# Tuning a minibinder against a TfoX/Sxy family protein

The target is a TfoX/Sxy family protein from Actinomycetes, possibly just one domain of it. The site is a methionine-rich surface of strands and loops, dotted with arginines. All structures and binding effects described here are computational predictions, not measurements.

Target sequence: MVYSEDLADRVRATLGPRTPFDERKMFGGLAFLVGMRMAVAVAGNDLMVRVGTDGLAAALDRGAGPMAMGGRTMSGWVLVDGAQVADPDDLDAWLTTGVEVARAEPPRSPR

Starting binder, 63 residues: PESPAYREAKRRFERYARLFPDPDDVLVALIMAPISPEVKEAAFEVHDRVMSDPEFRREIMGQ

Predicted structure:
Amino acid sequence: MVYSEDLADRVRATLGPRTPFDERKMFGGLAFLVGMRMAVAVAGNDLMVRVGTDGLAAALDRGAGPMAMGGRTMSGWVLVDGAQVADPDDLDAWLTTGVEVARAEPPRSPR
Amino acid sequence: PESPAYREAKRRFERYARLFPDPDDVLVALIMAPISPEVKEAAFEVHDRVMSDPEFRREIMGQ
């Protein structure tokens, strides 16, 4: 299983009325882009949400998990278990976060 | 010489760059892929270099 089609359908139904978006298949899931930036993605039964560096602490307090690999962390992203978004209002709140952050953050430039 | 994991990470980074113009999104896509932990760690190194080296960024991202 690469990603939940049921969760993906719920994401489409929530985003479609409010904003244009694109879908891009990844090897590990399905990305949802607003503008040219990934706002959220569905991977397995989880929802990945762009929260930005400034939003990370609040997102973790809401029960999301960090995205970490081998001591490195994707500080602008969190993982939200599918069970945490079973309630449509919870899904809506997380999707709103990801879309608003993707719209607001400028693309990072080389330093 | 580059490790095999680093070479694979570069190759995958280049491929995803055709789908995701933002290098941070490319990294997210690689971290979530069903690839080895070693390649994922190397993807962070590729990303670091993309963010710090304009010529490397142009080579890898095509930008």

The binder initially meets the site mainly through its second helix, the loop before it and its third helix. Each mutant is built on the current lead and compared with it. Swaps always refer to binder residues.

## 1. Leu19Arg

Predicted binding is stronger with Leu19Arg, which becomes the current lead. This helix 1 position keeps its backbone hydrogen bond to target Arg24 and adds a hydrogen bond to the backbone of Lys25. Arginine's long reach and polar tip probably suit this strand better than leucine's hydrocarbon does.

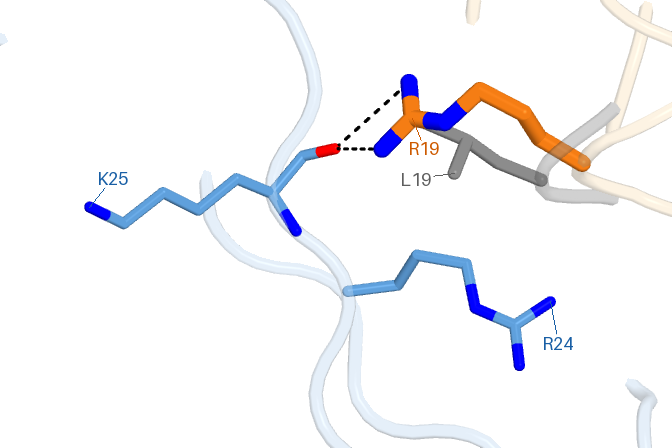
Leu19Arg beside target Arg24 and Lys25, with the old side chain gray, the new one orange and target residues blue. Throughout, dashed lines are the polar contacts of just the one model drawn; the text goes by what most predictions agree on, which may be fewer bonds.

## 2. Ile31Lys + Ala33Gln

Ile31Lys + Ala33Gln is expected to help, and both swaps carry forward. In helix 2, Lys31 retains isoleucine's packing on target Met69 and Met74, reaches Met67 and hydrogen-bonds to the Ala68 backbone. Lysine can do both jobs because it has a greasy stem and a charged tip. Loop residue 33 only grazes target Phe27 either way, while binder Leu27, Val28 and Met32 gain methionine contacts. Neither swap is tested alone, so the credit stays shared.

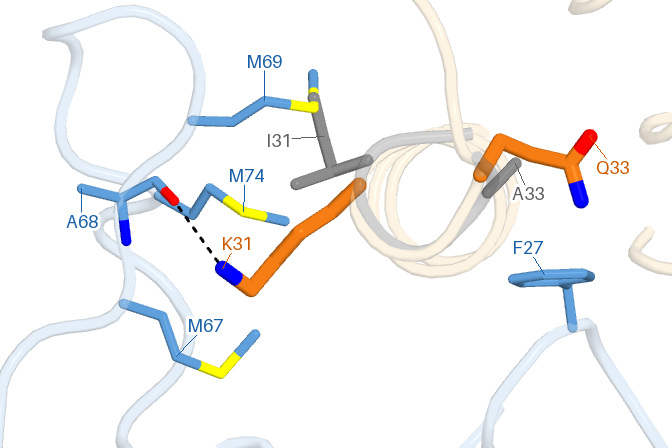
Ile31Lys + Ala33Gln with target Phe27, Met67, Ala68, Met69 and Met74.

## 3. Asp24Ser + Leu27Val

Computed binding goes down with Asp24Ser + Leu27Val. In helix 2, Ser24 trades a salt bridge with target Arg50 for a hydrogen bond to Trp77. Val27 still rests on target Met74 but loses Met69. Either loss could contribute.

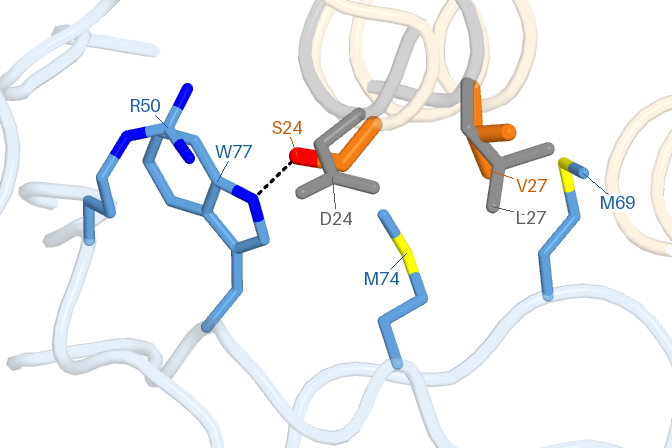
Asp24Ser + Leu27Val with target Arg50, Met69, Met74 and Trp77.

## 4. Leu27Val

Leu27Val alone is a poorer predicted binder. Leucine packs against target Met69 and Met74, whereas the shorter valine only brushes them. Valine's branching next to the backbone also suits helices less well, which may add to the cost.

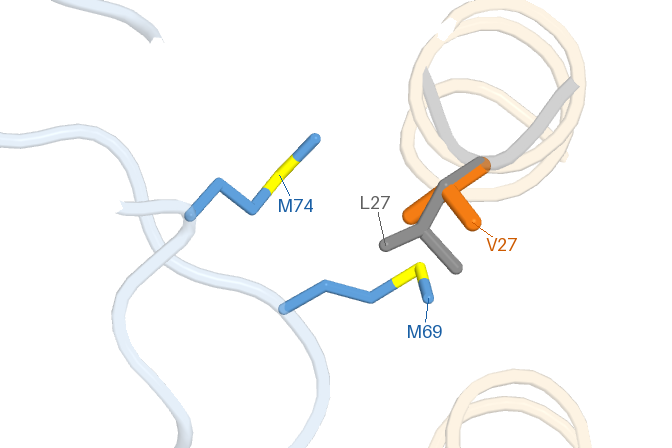
Leu27Val beside target Met69 and Met74.

## 5. Asp24Glu + Met32Thr

Asp24Glu + Met32Thr leaves predicted binding about the same, so the current lead stays. Glu24 preserves the bridge to target Arg50 and leans on Trp77. Thr32, in helix 2, gives up packing on target Met26, Gly28 and Met48 for a hydrogen bond to the Phe27 backbone. Nearby contacts shuffle too, and the gains and losses may cancel.

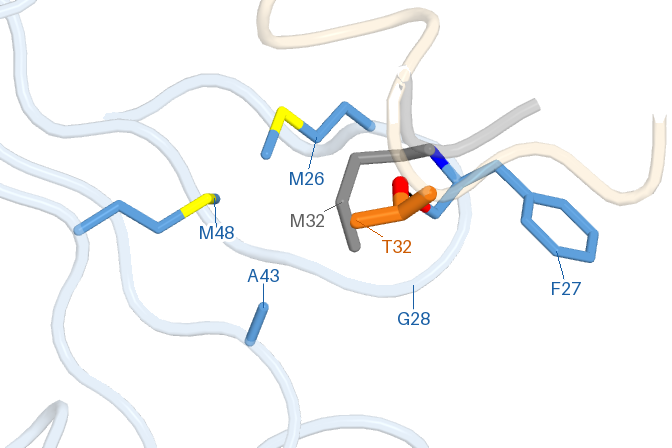
Met32Thr with target Met26, Phe27, Gly28, Ala43 and Met48.

## 6. Met32Arg + Lys40Met

The modelled interface deteriorates sharply with Met32Arg + Lys40Met. Arg32 hydrogen-bonds to the backbone of target Phe27 and Gly28 but leaves Met48. Met40, in helix 3, packs on target Met69 as lysine did, while binder Leu27 loses that partner. A charge in such oily surroundings may cost more than the hydrogen bonds repay, though the swaps aren't separated.

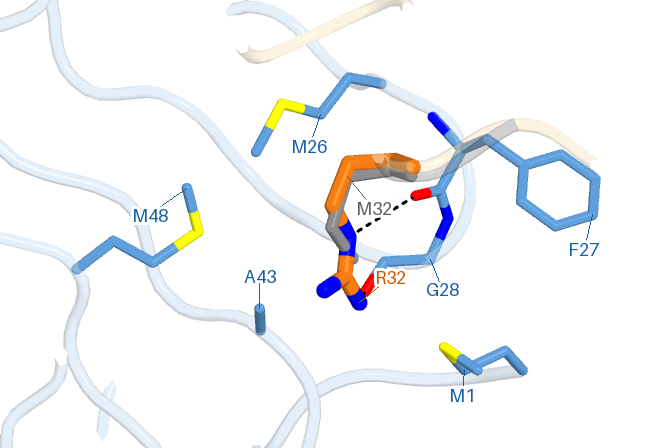
Met32Arg with target Met26, Phe27, Gly28, Ala43 and Met48.

## 7. Leu27Ala + Phe44Ala

Computed binding hardly moves with Leu27Ala + Phe44Ala, and neither is kept. Ala27 only skims target Met69 and Met74. Ala44, in helix 3, holds Met69 and Arg72 but loses Met74, and binder Ala43 replaces Lys40 against Met69. The contacts don't explain why this is tolerated when Val27 is not. Alanine's preference for helices is one possibility.

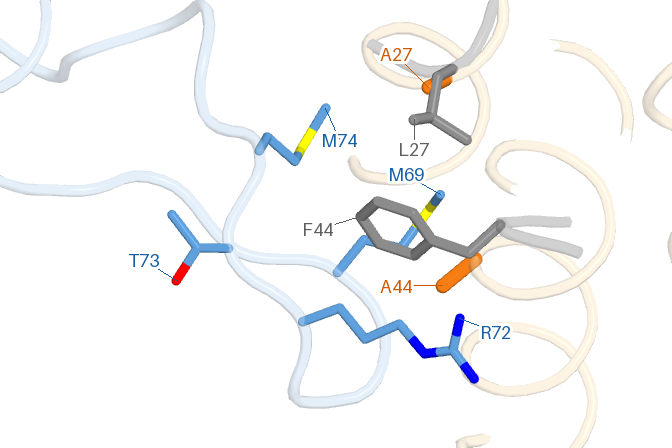
Leu27Ala + Phe44Ala with target Met69, Arg72, Thr73 and Met74.

## 8. Phe20Met + Asp25Trp

Phe20Met + Asp25Trp is expected to hurt badly, and the model no longer places the binder reliably. In the current lead, loop residue Phe20 lies against target Arg24, Ala31, Leu33 and Met38. Asp25, in helix 2, bridges to Arg50 and hydrogen-bonds to the Met38 backbone. Tryptophan cannot reproduce that acidic chemistry, but the damage can't be assigned to one swap.

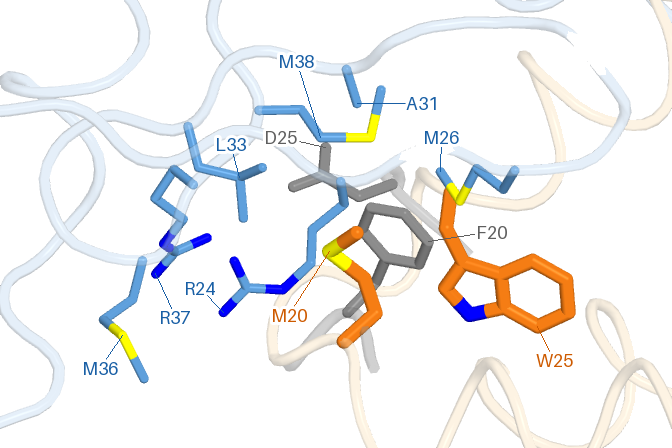
Phe20Met + Asp25Trp with target Arg24, Leu33, Met38 and neighboring residues.

## 9. Val28Ile

Val28Ile makes no real difference to predicted binding and is not adopted. This helix 2 residue already nestles among target Met38, Met48, Met74 and Trp77, and isoleucine adds Met26. The flexible methionines seem to accommodate an extra carbon without rewarding it.

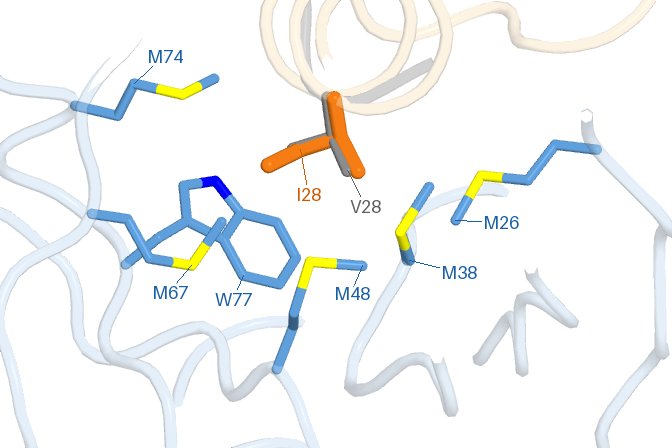
Val28Ile among target Met26, Met38, Met48, Met67, Met74 and Trp77.

## 10. Val28Ile + Lys40Pro

Predicted binding is weaker for Val28Ile + Lys40Pro. Ile28 makes the same contacts as when it was neutral alone, which points to the proline. Pro40 still touches target Met69, so the cost may lie in helix 3, where proline restricts the backbone and removes a hydrogen-bond donor.

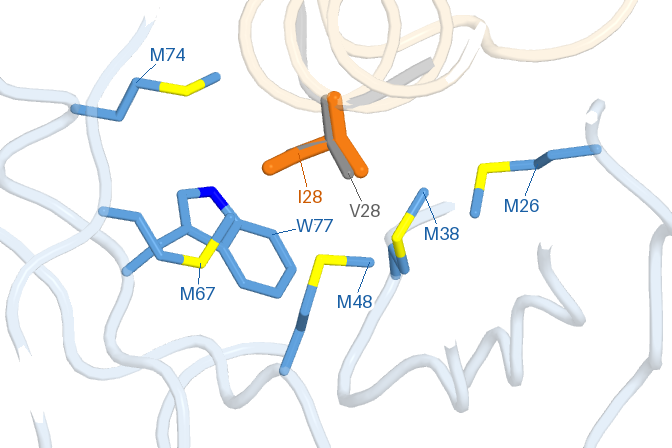
Val28Ile with target Met38, Met48, Met74, Trp77 and nearby methionines.

## 11. Leu27Phe + Pro34Gly

Leu27Phe + Pro34Gly is a much poorer predicted binder. The new ring at 27 packs on target Met69 and Met74, but binder Lys31 and Phe44 both lose Met74, suggesting crowding. Gly34 gives up most of proline's contact with target Phe27 and probably loosens its loop. Binder Gln33 now packs on that phenylalanine and Glu41 bridges to target Arg72, apparently without compensating.

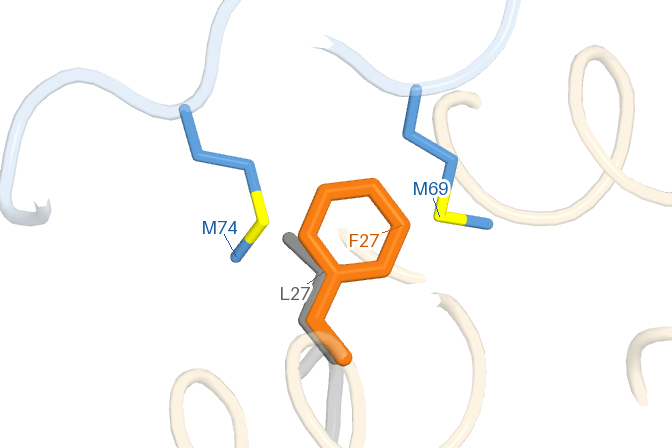
Leu27Phe beside target Met69 and Met74.

## 12. Gln33Gly

With Gln33Gly, computed binding goes down. Both residues merely graze target Phe27, so contacts offer no explanation. Glycine may make the loop after helix 2 too flexible.

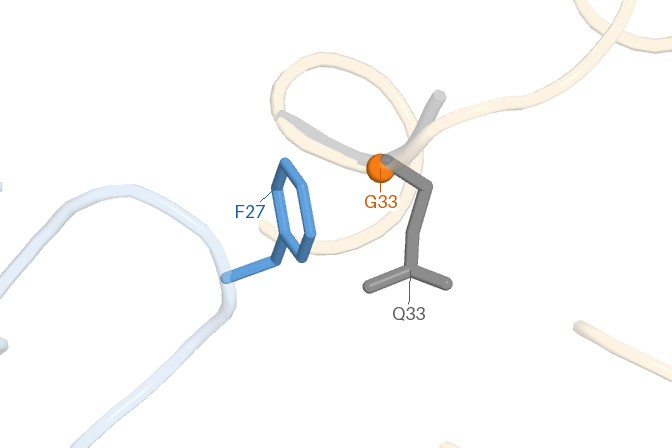
Gln33Gly near target Phe27.

## 13. Asp25Tyr + Asp48Trp

Asp25Tyr + Asp48Trp makes predicted binding far weaker. Tyr25 packs on target Met26, Leu33 and Met38 but forfeits the Arg50 bridge and the backbone hydrogen bond. Trp48, in helix 3, loses the bridge to target Arg72 and finds no stable partner. The binder shifts, breaking Arg19's backbone bond to target Arg24. The two acids probably help fix its orientation.

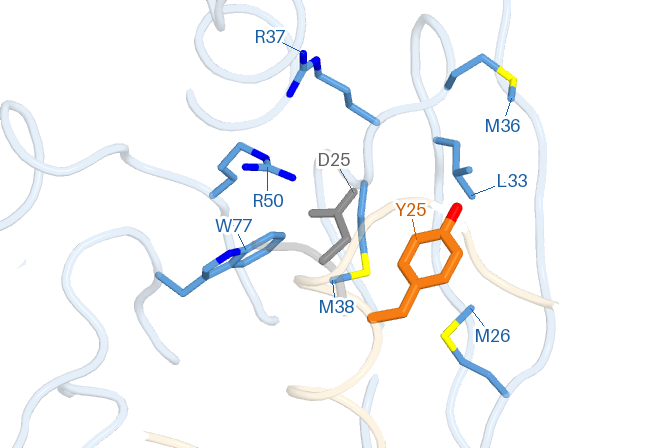
Asp25Tyr with target Met26, Leu33, Met38, Arg50 and neighboring residues.

## 14. Phe20Ala + Asp22Glu

Computed binding drops steeply with Phe20Ala + Asp22Glu. Ala20 has no lasting contact with the patch the ring covered. In the same loop, Glu22 keeps the salt bridge to target Arg37 but loses the one to Arg50. The vacated patch is a likely cause, though both swaps may matter.

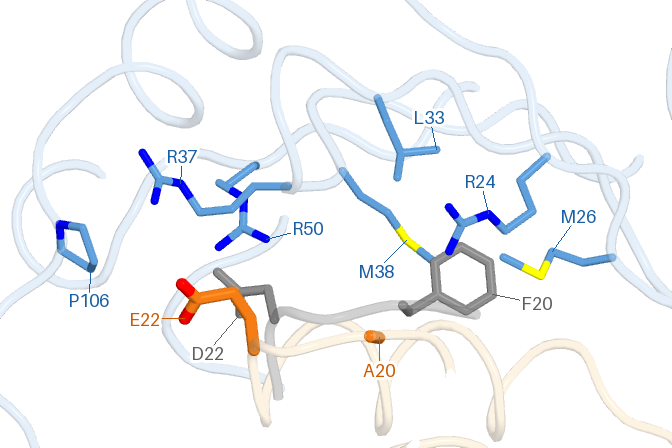
Phe20Ala + Asp22Glu with target Arg24, Leu33, Arg37, Met38, Arg50 and neighboring residues.

## 15. Phe20Gln

The modelled interface deteriorates with Phe20Gln. Glutamine only brushes target Arg24, Met26 and Met38, and packing along helix 2 rearranges. With position 20 now isolated, a broad nonpolar ring looks better suited to this patch than a flexible amide.

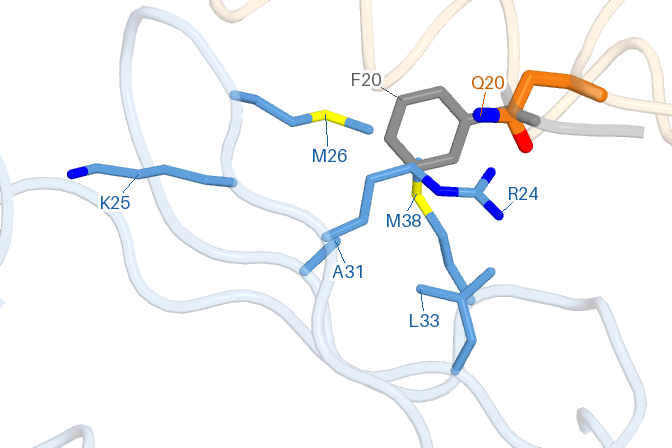
Phe20Gln with target Arg24, Met26, Ala31, Leu33, Met38 and Lys25.

## 16. Leu30Arg + Pro34Lys

Leu30Arg + Pro34Lys is expected to hurt severely. Leu30, in helix 2, only skimmed target Met69, and Pro34 rested on target Phe27. Neither replacement holds a contact, and the binder docks differently. Losing the proline or adding positive charge near an arginine-bearing site could be responsible.

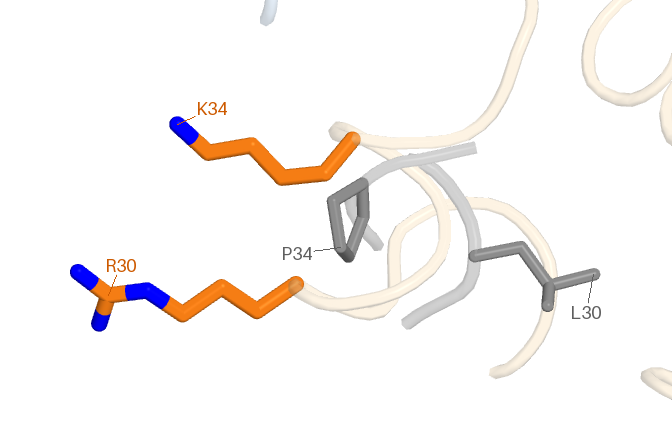
Leu30Arg + Pro34Lys with the old binder laid onto the new pose, and no target residue close enough to draw.

## 17. Tyr16Ala + His47Trp

Tyr16Ala + His47Trp is a better predicted binder and becomes the current lead. Position 16, in helix 1, has no steady target contact before or after. Trp47, in helix 3, just grazes target Arg72, where histidine had no stable contact. Elsewhere, binder Arg19 gains packing on target Arg24, and Phe20 gains Met26 as Met32 loses it. The direct contacts explain little, so the binder may simply settle differently.

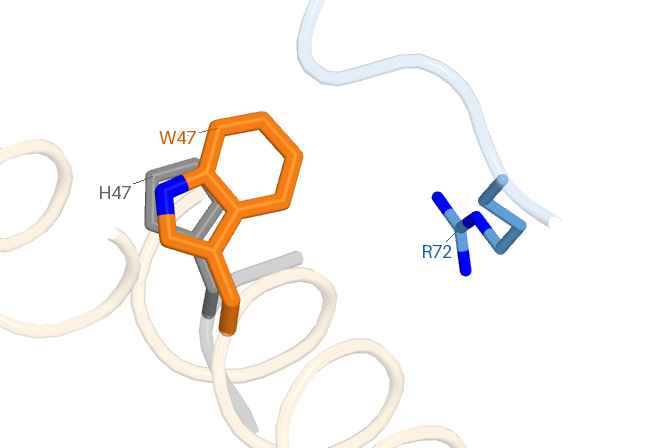
His47Trp near target Arg72.

## The final design

The best design carries Tyr16Ala + Leu19Arg + Ile31Lys + Ala33Gln + His47Trp. Its predicted binding is far stronger than the start's, and its interface is modelled with confidence.

Final sequence: PESPAYREAKRRFERAARRFPDPDDVLVALKMQPISPEVKEAAFEVWDRVMSDPEFRREIMGQ

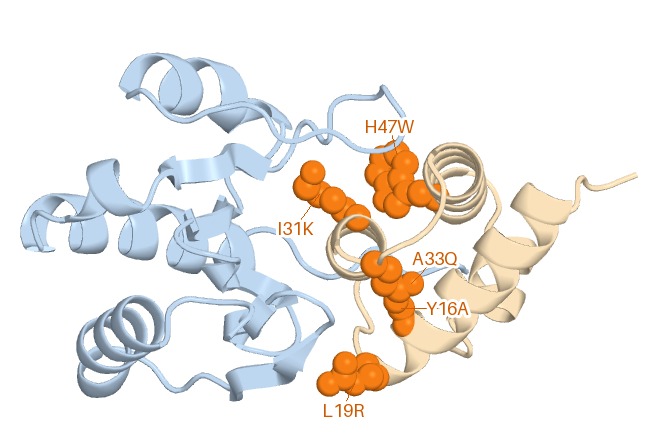
The final complex, with the target pale blue, the binder pale orange and side chains that differ from the start as orange spheres.

## What this target wants

The predictions favor a nonpolar center: binder Phe20 on the strand patch around target Leu33 and Met38, valine or isoleucine at 28 against the methionines and Trp77, and Leu27 beside Met69 and Met74. Extra packing is not automatically rewarded, and alanines at 27 and 44 are tolerated together.

Around that center, they favor acids facing the target's arginines: Asp22 at Arg37, Asp24 and Asp25 at Arg50, and Asp48 at Arg72. Binder Arg19 and Lys31 supply long side chains and hydrogen bonds to the target backbone, while Pro34 rests on target Phe27.

The clearest swaps to avoid are Phe20Gln, Leu27Val, Gln33Gly and probably Lys40Pro. On evidence from paired swaps only, the predictions also discourage aromatics at 25, 27 or 48, arginine at 30 or 32, and replacing Pro34.